The target is a YbjN domain-containing protein from Actinomycetes.

Target sequence: MTNTGGKATEQCWDEPWYRVRTDRFEASFLPSAGEDLDAVCNVDVEVRLTADGSRWSATMFTLAEVERLMKRWSQTGEELGGRYFWCSDGLIVRDPGIDNMTQVLAGMLDAGDFAQVLQRLDDE

Starting minibinder sequence: NAYERKMRRLRVHEAYAIQKILERLEASGGRGLPAAIAAIERVQSRFAVKARRFTEQYIEELRQ

Predicted starting complex, target first:
């Protein structure tokens, strides 16, 4: 079965945002300056669902990035010296990159997990 | 306490997100200042939602 909902139909810079649109949402990523989009491993994202216009947020990490952060904290003393990792809207993915992260978001929407994992934002 | 640690972590995370925006603005030679300001405000609004949620949860726990 082909999942066309995860395929980007358009993607572009709208500085400082990197925006990716699919048929069901627009994801706006906030990568670091000069960062290779295929290597993105620690990024804030805002998602607007097409169906109802609702806005959601996540912070997406690769497993390797979580490990790197915890190791750094063992040297700085942050987070009890890196003994734990916690982020309220955190989502760990196996592989880096904006394309992979977009596909994960689409897959979570298809599976019904999206609203349990991403944090709803209020429009004000 | 746990509430204070969560709030401190939020502010560190917010600062990191804003730093990304400022670094992109600097790389552009200052072009896009209005867009950078709007993006910072968007980030601040998102973290205010998170902070409000933590505060509400903490207050509810105190009632129990």
């Amino acid at each position: 079965m082909t999942n066309t909902g995860g395929k980007a139909t358009e993607q572009c810079w709208d500085e400082p945002w990197y925006r990716v649109r699919t048929d069901r949402f627009e994801a706006s990523f906030l990568p670091s300056a000069g960062e290779d989009l295929d290597a993105v491993c620690n990024v804030d994202v805002e998602v607007r669902l097409t169906a109802d216009g609702s806005r959601w947020s996540a912070t997406m990490f690769t497993l390797a990035e979580v490990e790197r952060l915890m190791k750094r904290w063992s040297q700085t003393g942050e987070e009890l010296g890196g003994r734990y990792f916690w982020c309220s809207d955190g989502l760990i993915v196996r592989d880096p990159g904006i394309d992979n992260m977009t596909q994960v978001l689409a897959g979570m929407l298809d599976a019904g997990d999206f609203a349990q994992v991403l944090q709803r934002l209020d429009d004000e | 306490n746990a509430y204070e640690r969560k709030m401190r972590r939020l502010r560190v995370h917010e600062a990191y997100a804003i730093q990304k925006i400022l670094e992109r603005l600097e790389a552009s030679g200052g072009r896009g200042l209005p867009a950078a300001i709007a993006a910072i405000e968007r980030v601040q609004s998102r973290f205010a939602v998170k902070a409000r949620r933590f505060t509400e949860q903490y207050i509810e726990e105190l009632r129990q």

All structures and binding effects described here are computational predictions, and none has been measured.

## Candidate 1: R9I and A39T

Together, R9I and A39T are predicted to weaken binding greatly relative to the starting design, our first baseline. In that design, Arg9 on binder helix 1 lies against target Trp73 and forms salt bridges with Glu78 and Glu79, while Ala39 on helix 2 rests on target Pro16 and Trp17. Isoleucine removes a complementary charge and threonine adds a polar branch. Either could be costly, but the candidate has no reliable bound structure to inspect, and neither is kept.

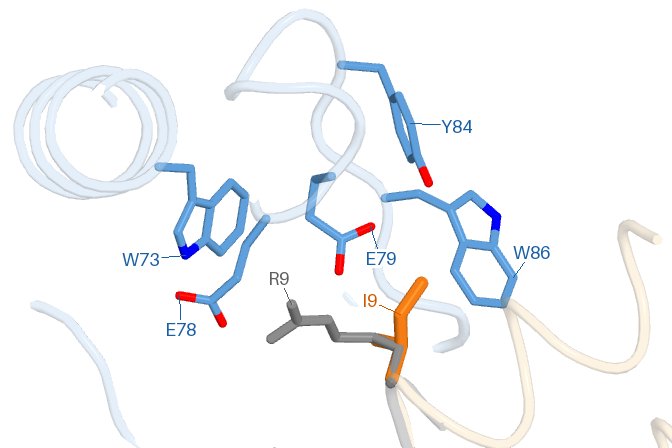
R9I, overlaid on the baseline pose near target Trp73, Glu78, Glu79 and Trp86, with the old side chain gray, the new one orange and target residues blue. Each close-up shows one of several predicted models, with close polar atoms joined by dashes; the text counts only contacts that most of the models share.

## Candidate 2: K6V and K50H

The variant with K6V and K50H is predicted to bind far less tightly than the baseline. Binder Lys6 normally leans on target Trp86, and binder Lys50 pairs with target Asp89. Both replacements give up reach and positive charge, but the complex is too uncertain to show which matters. The baseline stays.

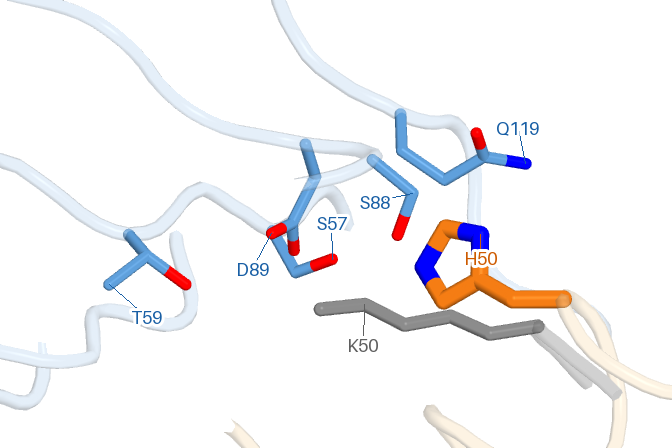
K50H beside target Ser57, Asp89 and Gln119.

## Candidate 3: V49W

With V49W, predicted binding is essentially unaffected. Binder Val49 only grazes the target, whereas tryptophan spreads across target Gln119, Arg120, Leu121 and Asp122. Nearby, binder Lys50 gains a hydrogen bond to target Ser57 but loses its packing against Asp89. Covering more surface does not necessarily improve a design, and Val49 remains.

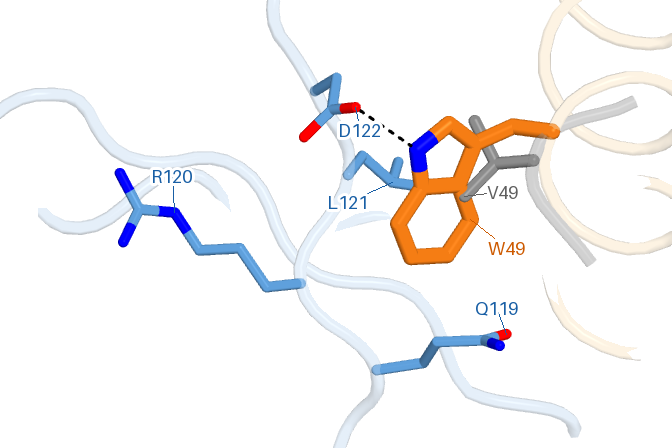
V49W beside target Gln119, Arg120, Leu121 and Asp122.

## Candidate 4: R5P and V43P

For the R5P and V43P variant, computed affinity falls sharply. Binder Arg5 and Val43 make only glancing contact with target Tyr84 and Leu30, respectively, but each sits in a helix. Proline lacks the backbone amide hydrogen that helical bonding needs, so disrupted helices may explain why no dependable binding arrangement emerges. Both replacements are dropped.

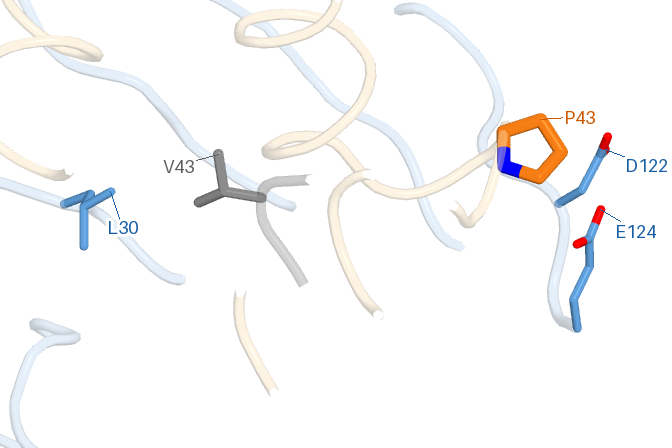
V43P, overlaid on the baseline pose, with target Leu30, Asp122 and Glu124.

## Candidate 5: R24H

With R24H, the binder is expected to rank above the baseline. Arg24, on binder helix 1, forms a salt bridge with target Glu15 and touches Trp13, Pro16 and Ala33. Histidine keeps that packing, adds target Ser32 and hydrogen-bonds to Glu15. It also bonds to the target backbone at Pro31 and Ala33, where arginine uses Ser32. A compact ring with polar nitrogens seems to suit this site. This candidate becomes the baseline.

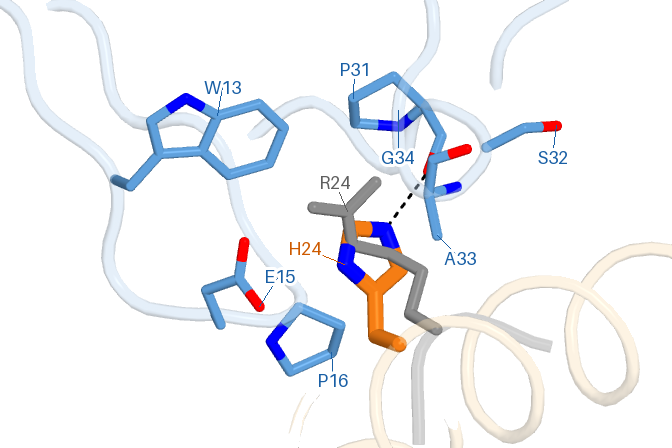
R24H among target Trp13, Glu15, Pro16, Pro31, Ser32 and Ala33.

## Candidate 6: Y16E and V49Q

The prediction is that Y16E with V49Q strengthens binding. Binder Tyr16 only brushes target Ser32 and Asn42, and Glu16 makes no consistent contact in this model. Binder Gln49, however, settles against target Leu121 and Asp122 and hydrogen-bonds to the Asp122 backbone. That bond, which Trp49 lacks, could explain the gain, although the two replacements cannot be separated. Both enter the baseline.

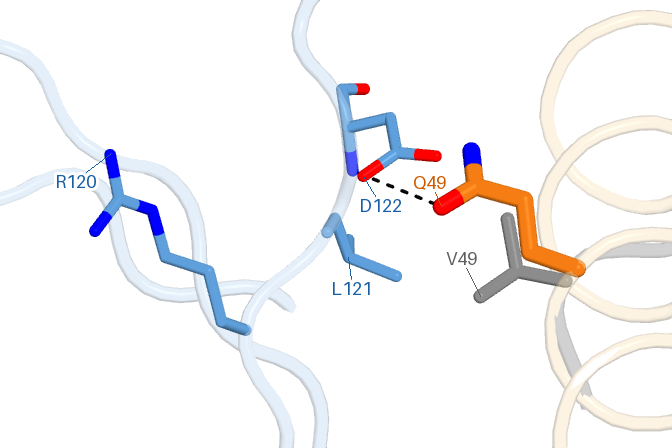
V49Q beside target Arg120, Leu121 and Asp122.

## Candidate 7: K20S

The K20S variant is modelled as binding less tightly than the baseline. Lys20, on binder helix 1, lays its long chain across target Leu30 and Ser32 and reaches the backbone of Asn42. Serine finds a backbone hydrogen bond at target Pro31 but appears too short to replace those contacts. Lys20 stays.

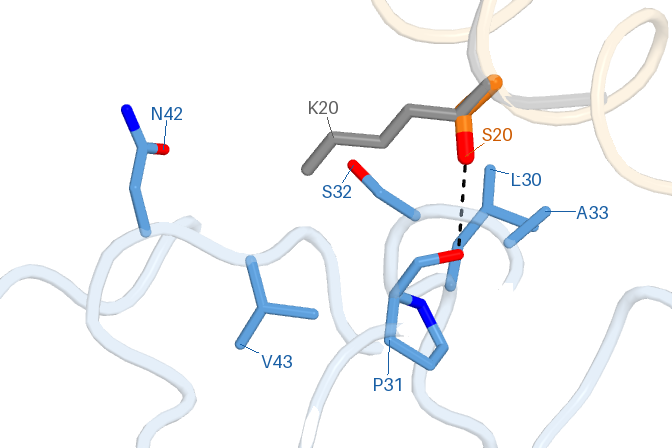
K20S near target Leu30, Pro31, Ser32 and Asn42.

## Candidate 8: R46I and F54L

With R46I and F54L, both on binder helix 2, predicted binding improves. Position 46 trades a salt bridge with target Glu46 for hydrophobic contact with target Leu121, while binder Leu54 meets target Trp86 as phenylalanine does. Binder Arg52 also loses its salt bridge to target Asp122. Nonpolar packing may be worth more here than charge pairs that compete with water, but neither replacement can be credited alone. The pair is carried forward.

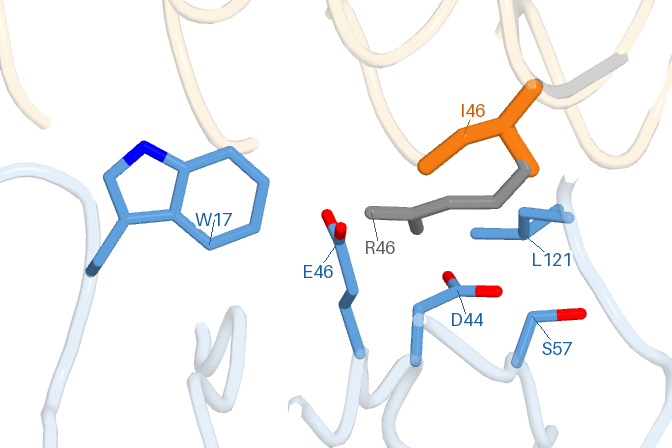
R46I among target Trp17, Asp44, Glu46, Ser57 and Leu121.

## Candidate 9: K6G and L54F

For the K6G and L54F variant, predicted affinity falls. Glycine gives up almost all of binder Lys6's contact with target Trp86, and it generally destabilizes helices. The restored binder Phe54 still meets that tryptophan. Losing the lysine is a plausible cause, though the reversal at position 54 may contribute, and neither change is kept.

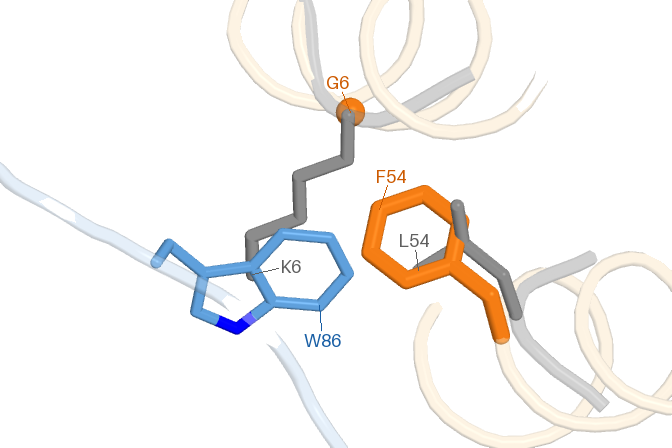
K6G and L54F around target Trp86.

## Candidate 10: A39Q

With A39Q, the binder is predicted to rank below the baseline. Binder Ala39 fits against both target Pro16 and Trp17. Glutamine retains the proline contact but exchanges packing on the tryptophan for a hydrogen bond, and binder Arg53 loses its salt bridge to target Asp122. The longer side chain may nudge helix 2 out of place, so alanine is retained.

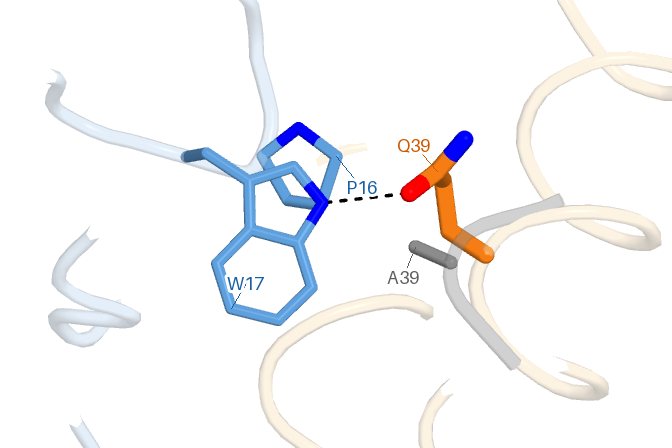
A39Q beside target Pro16 and Trp17.

## Candidate 11: H13N and A39W

H13N with A39W is expected to weaken binding greatly. His13, on binder helix 1, hydrogen-bonds to target Asp44 and sits against Asp44 and Thr59. Asparagine loses all of this and merely skims target Cys87. Binder Trp39 still touches target Pro16 and Trp17, but binder Arg42 loses its contact with Trp17, perhaps through crowding. Either replacement could drive the loss, and the baseline is unchanged.

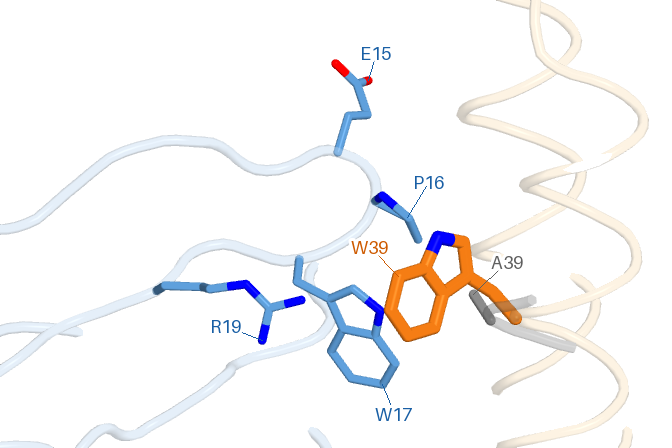
A39W near target Glu15, Pro16, Trp17 and Arg19.

## Candidate 12: R9Q and H24V

The variant carrying R9Q and H24V is computed to bind less tightly than the baseline. Binder Gln9 gains a hydrogen bond to the backbone of target Trp86, but the salt bridges to Glu78 and Glu79 disappear. Binder Val24 keeps some packing, yet its nonpolar side chain cannot make histidine's hydrogen bonds. Lost polar interactions at either site could account for the result, and both replacements are set aside.

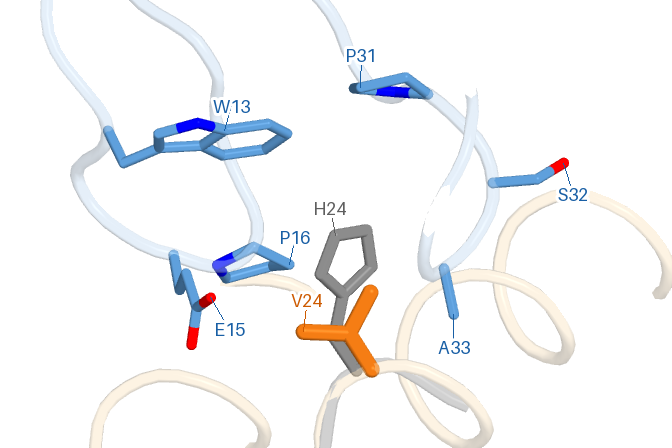
H24V among target Trp13, Glu15, Pro16, Pro31, Ser32 and Ala33.

## Candidate 13: K50H

With K50H alone, predicted binding is about the same. Binder His50 replaces the salt bridge to target Asp89 with hydrogen bonds to Ser57 and Asp89, and lies against Asp89 and Gln119. The trade appears even, so Lys50 stays. This casts suspicion on K6V in candidate 2, although the baseline has changed since then.

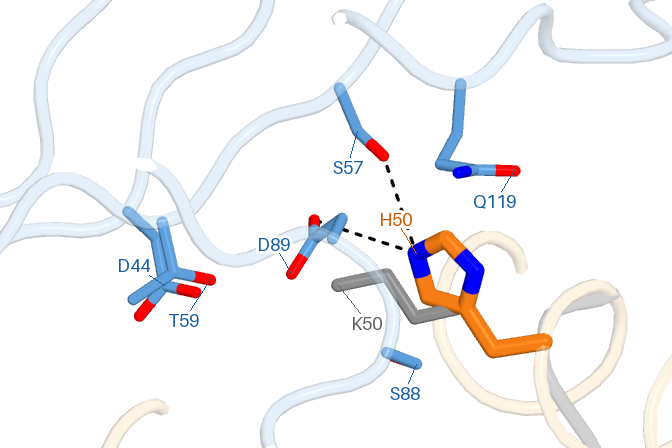
K50H with target Ser57, Thr59, Asp89 and Gln119.

## Candidate 14: R53S

For the R53S variant, computed affinity stays roughly level. Arg53, on binder helix 2, bonds to the backbone of target Arg120 and pairs with Asp122, whereas serine scarcely reaches target Gln119. A new hydrogen bond from binder Lys50 to target Ser57 may compensate, or the arginine's contacts may simply contribute little. The baseline keeps Arg53.

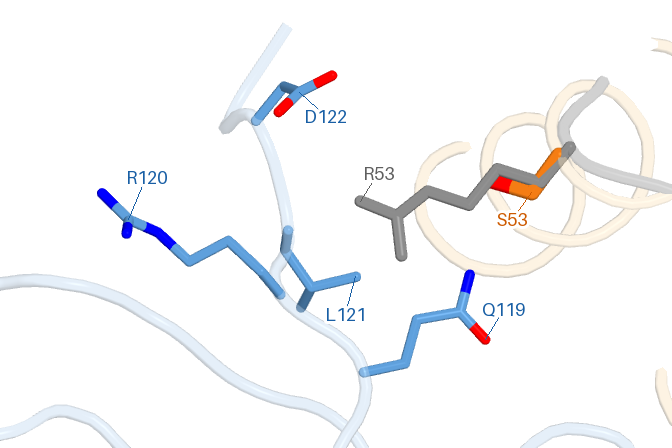
R53S beside target Gln119, Arg120, Leu121 and Asp122.

## Candidate 15: A27V and R53Y

With A27V and R53Y, the binder is expected to rank alongside the baseline. Val27, on binder helix 1, adds only a faint contact with target Ala33. Binder Tyr53 preserves the bond to the target Arg120 backbone, hydrogen-bonds to Asp122 and rests on Gln119, while binder Arg52 regains its salt bridge with target Asp122. Position 53 again looks tolerant, and neither replacement is adopted.

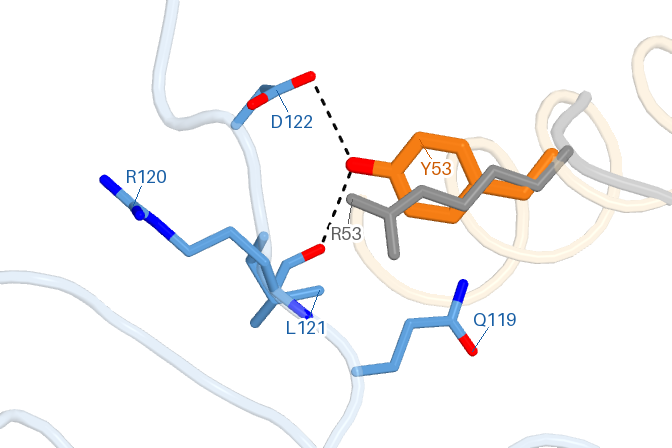
R53Y beside target Gln119, Arg120, Leu121 and Asp122.

## Candidate 16: R9W

The prediction for R9W is weaker binding. Binder Trp9 still contacts target Trp73 and Trp86 and adds a bond to the Trp86 backbone, but it cannot form salt bridges with Glu78 and Glu79. Binder Lys20 also loses its hold on target Leu30. This single replacement suggests that aromatic packing cannot substitute for positive charge at position 9, and arginine stays.

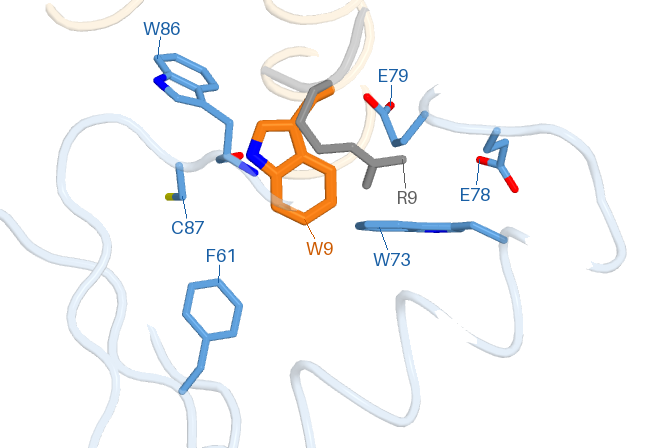
R9W among target Trp73, Glu78, Glu79 and Trp86.

## Candidate 17: R9W and H24N

The variant combining R9W and H24N is predicted to bind far less tightly than the baseline. Binder Trp9 again lacks the salt bridges. Binder Asn24 keeps a hydrogen bond to target Glu15 and contact with Pro16, but loses histidine's other packing and its bonds to the target backbone. Since R9W alone costs less, H24N probably adds a penalty of its own. Neither is kept.

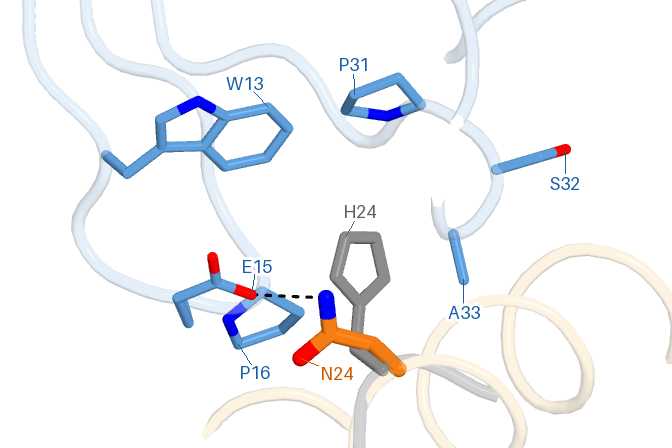
H24N among target Trp13, Glu15, Pro16, Pro31, Ser32 and Ala33.

## What the predictions favor

The best design overall is candidate 8, which carries Y16E, R24H, R46I, V49Q and F54L and is predicted to bind far better than the start.

Final sequence: NAYERKMRRLRVHEAEAIQKILEHLEASGGRGLPAAIAAIERVQSIFAQKARRLTEQYIEELRQ

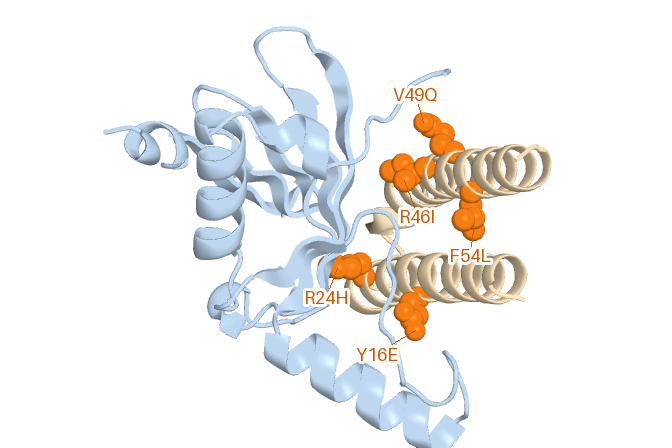
The whole final complex, with the target pale blue, the binder pale orange and the side chains that differ from the start shown as orange spheres.

On binder helix 1, the predictions favor side chains that combine packing with polar bonding. The clearest cases are Arg9, which meets the target's Trp73 and Trp86 along with its acidic Glu78 and Glu79, and His24, whose ring both packs and bonds to the target backbone. Binder Lys20 supplies the length to reach target Leu30 and Asn42. Binder Lys6, against target Trp86, and His13, against target Asp44, also look worth preserving, though their evidence comes from paired replacements.

On binder helix 2, the predictions favor a small alanine at position 39, facing target Pro16 and Trp17. The best design also places aliphatic Ile46 and Leu54 against target Leu121 and Trp86, respectively, and the amide of Gln49 at the backbone of target Asp122. Gln49 arrives together with binder Glu16, which pairs with target Arg72 in the final model. These four residues are supported as pairs rather than individually. There is more freedom at binder position 50, which accepts histidine, and position 53, which accepts serine or tyrosine.

The predictions argue against removing the charge at binder position 9, shortening Lys20, exchanging His24 for valine or asparagine, enlarging Ala39 or putting prolines within the helices.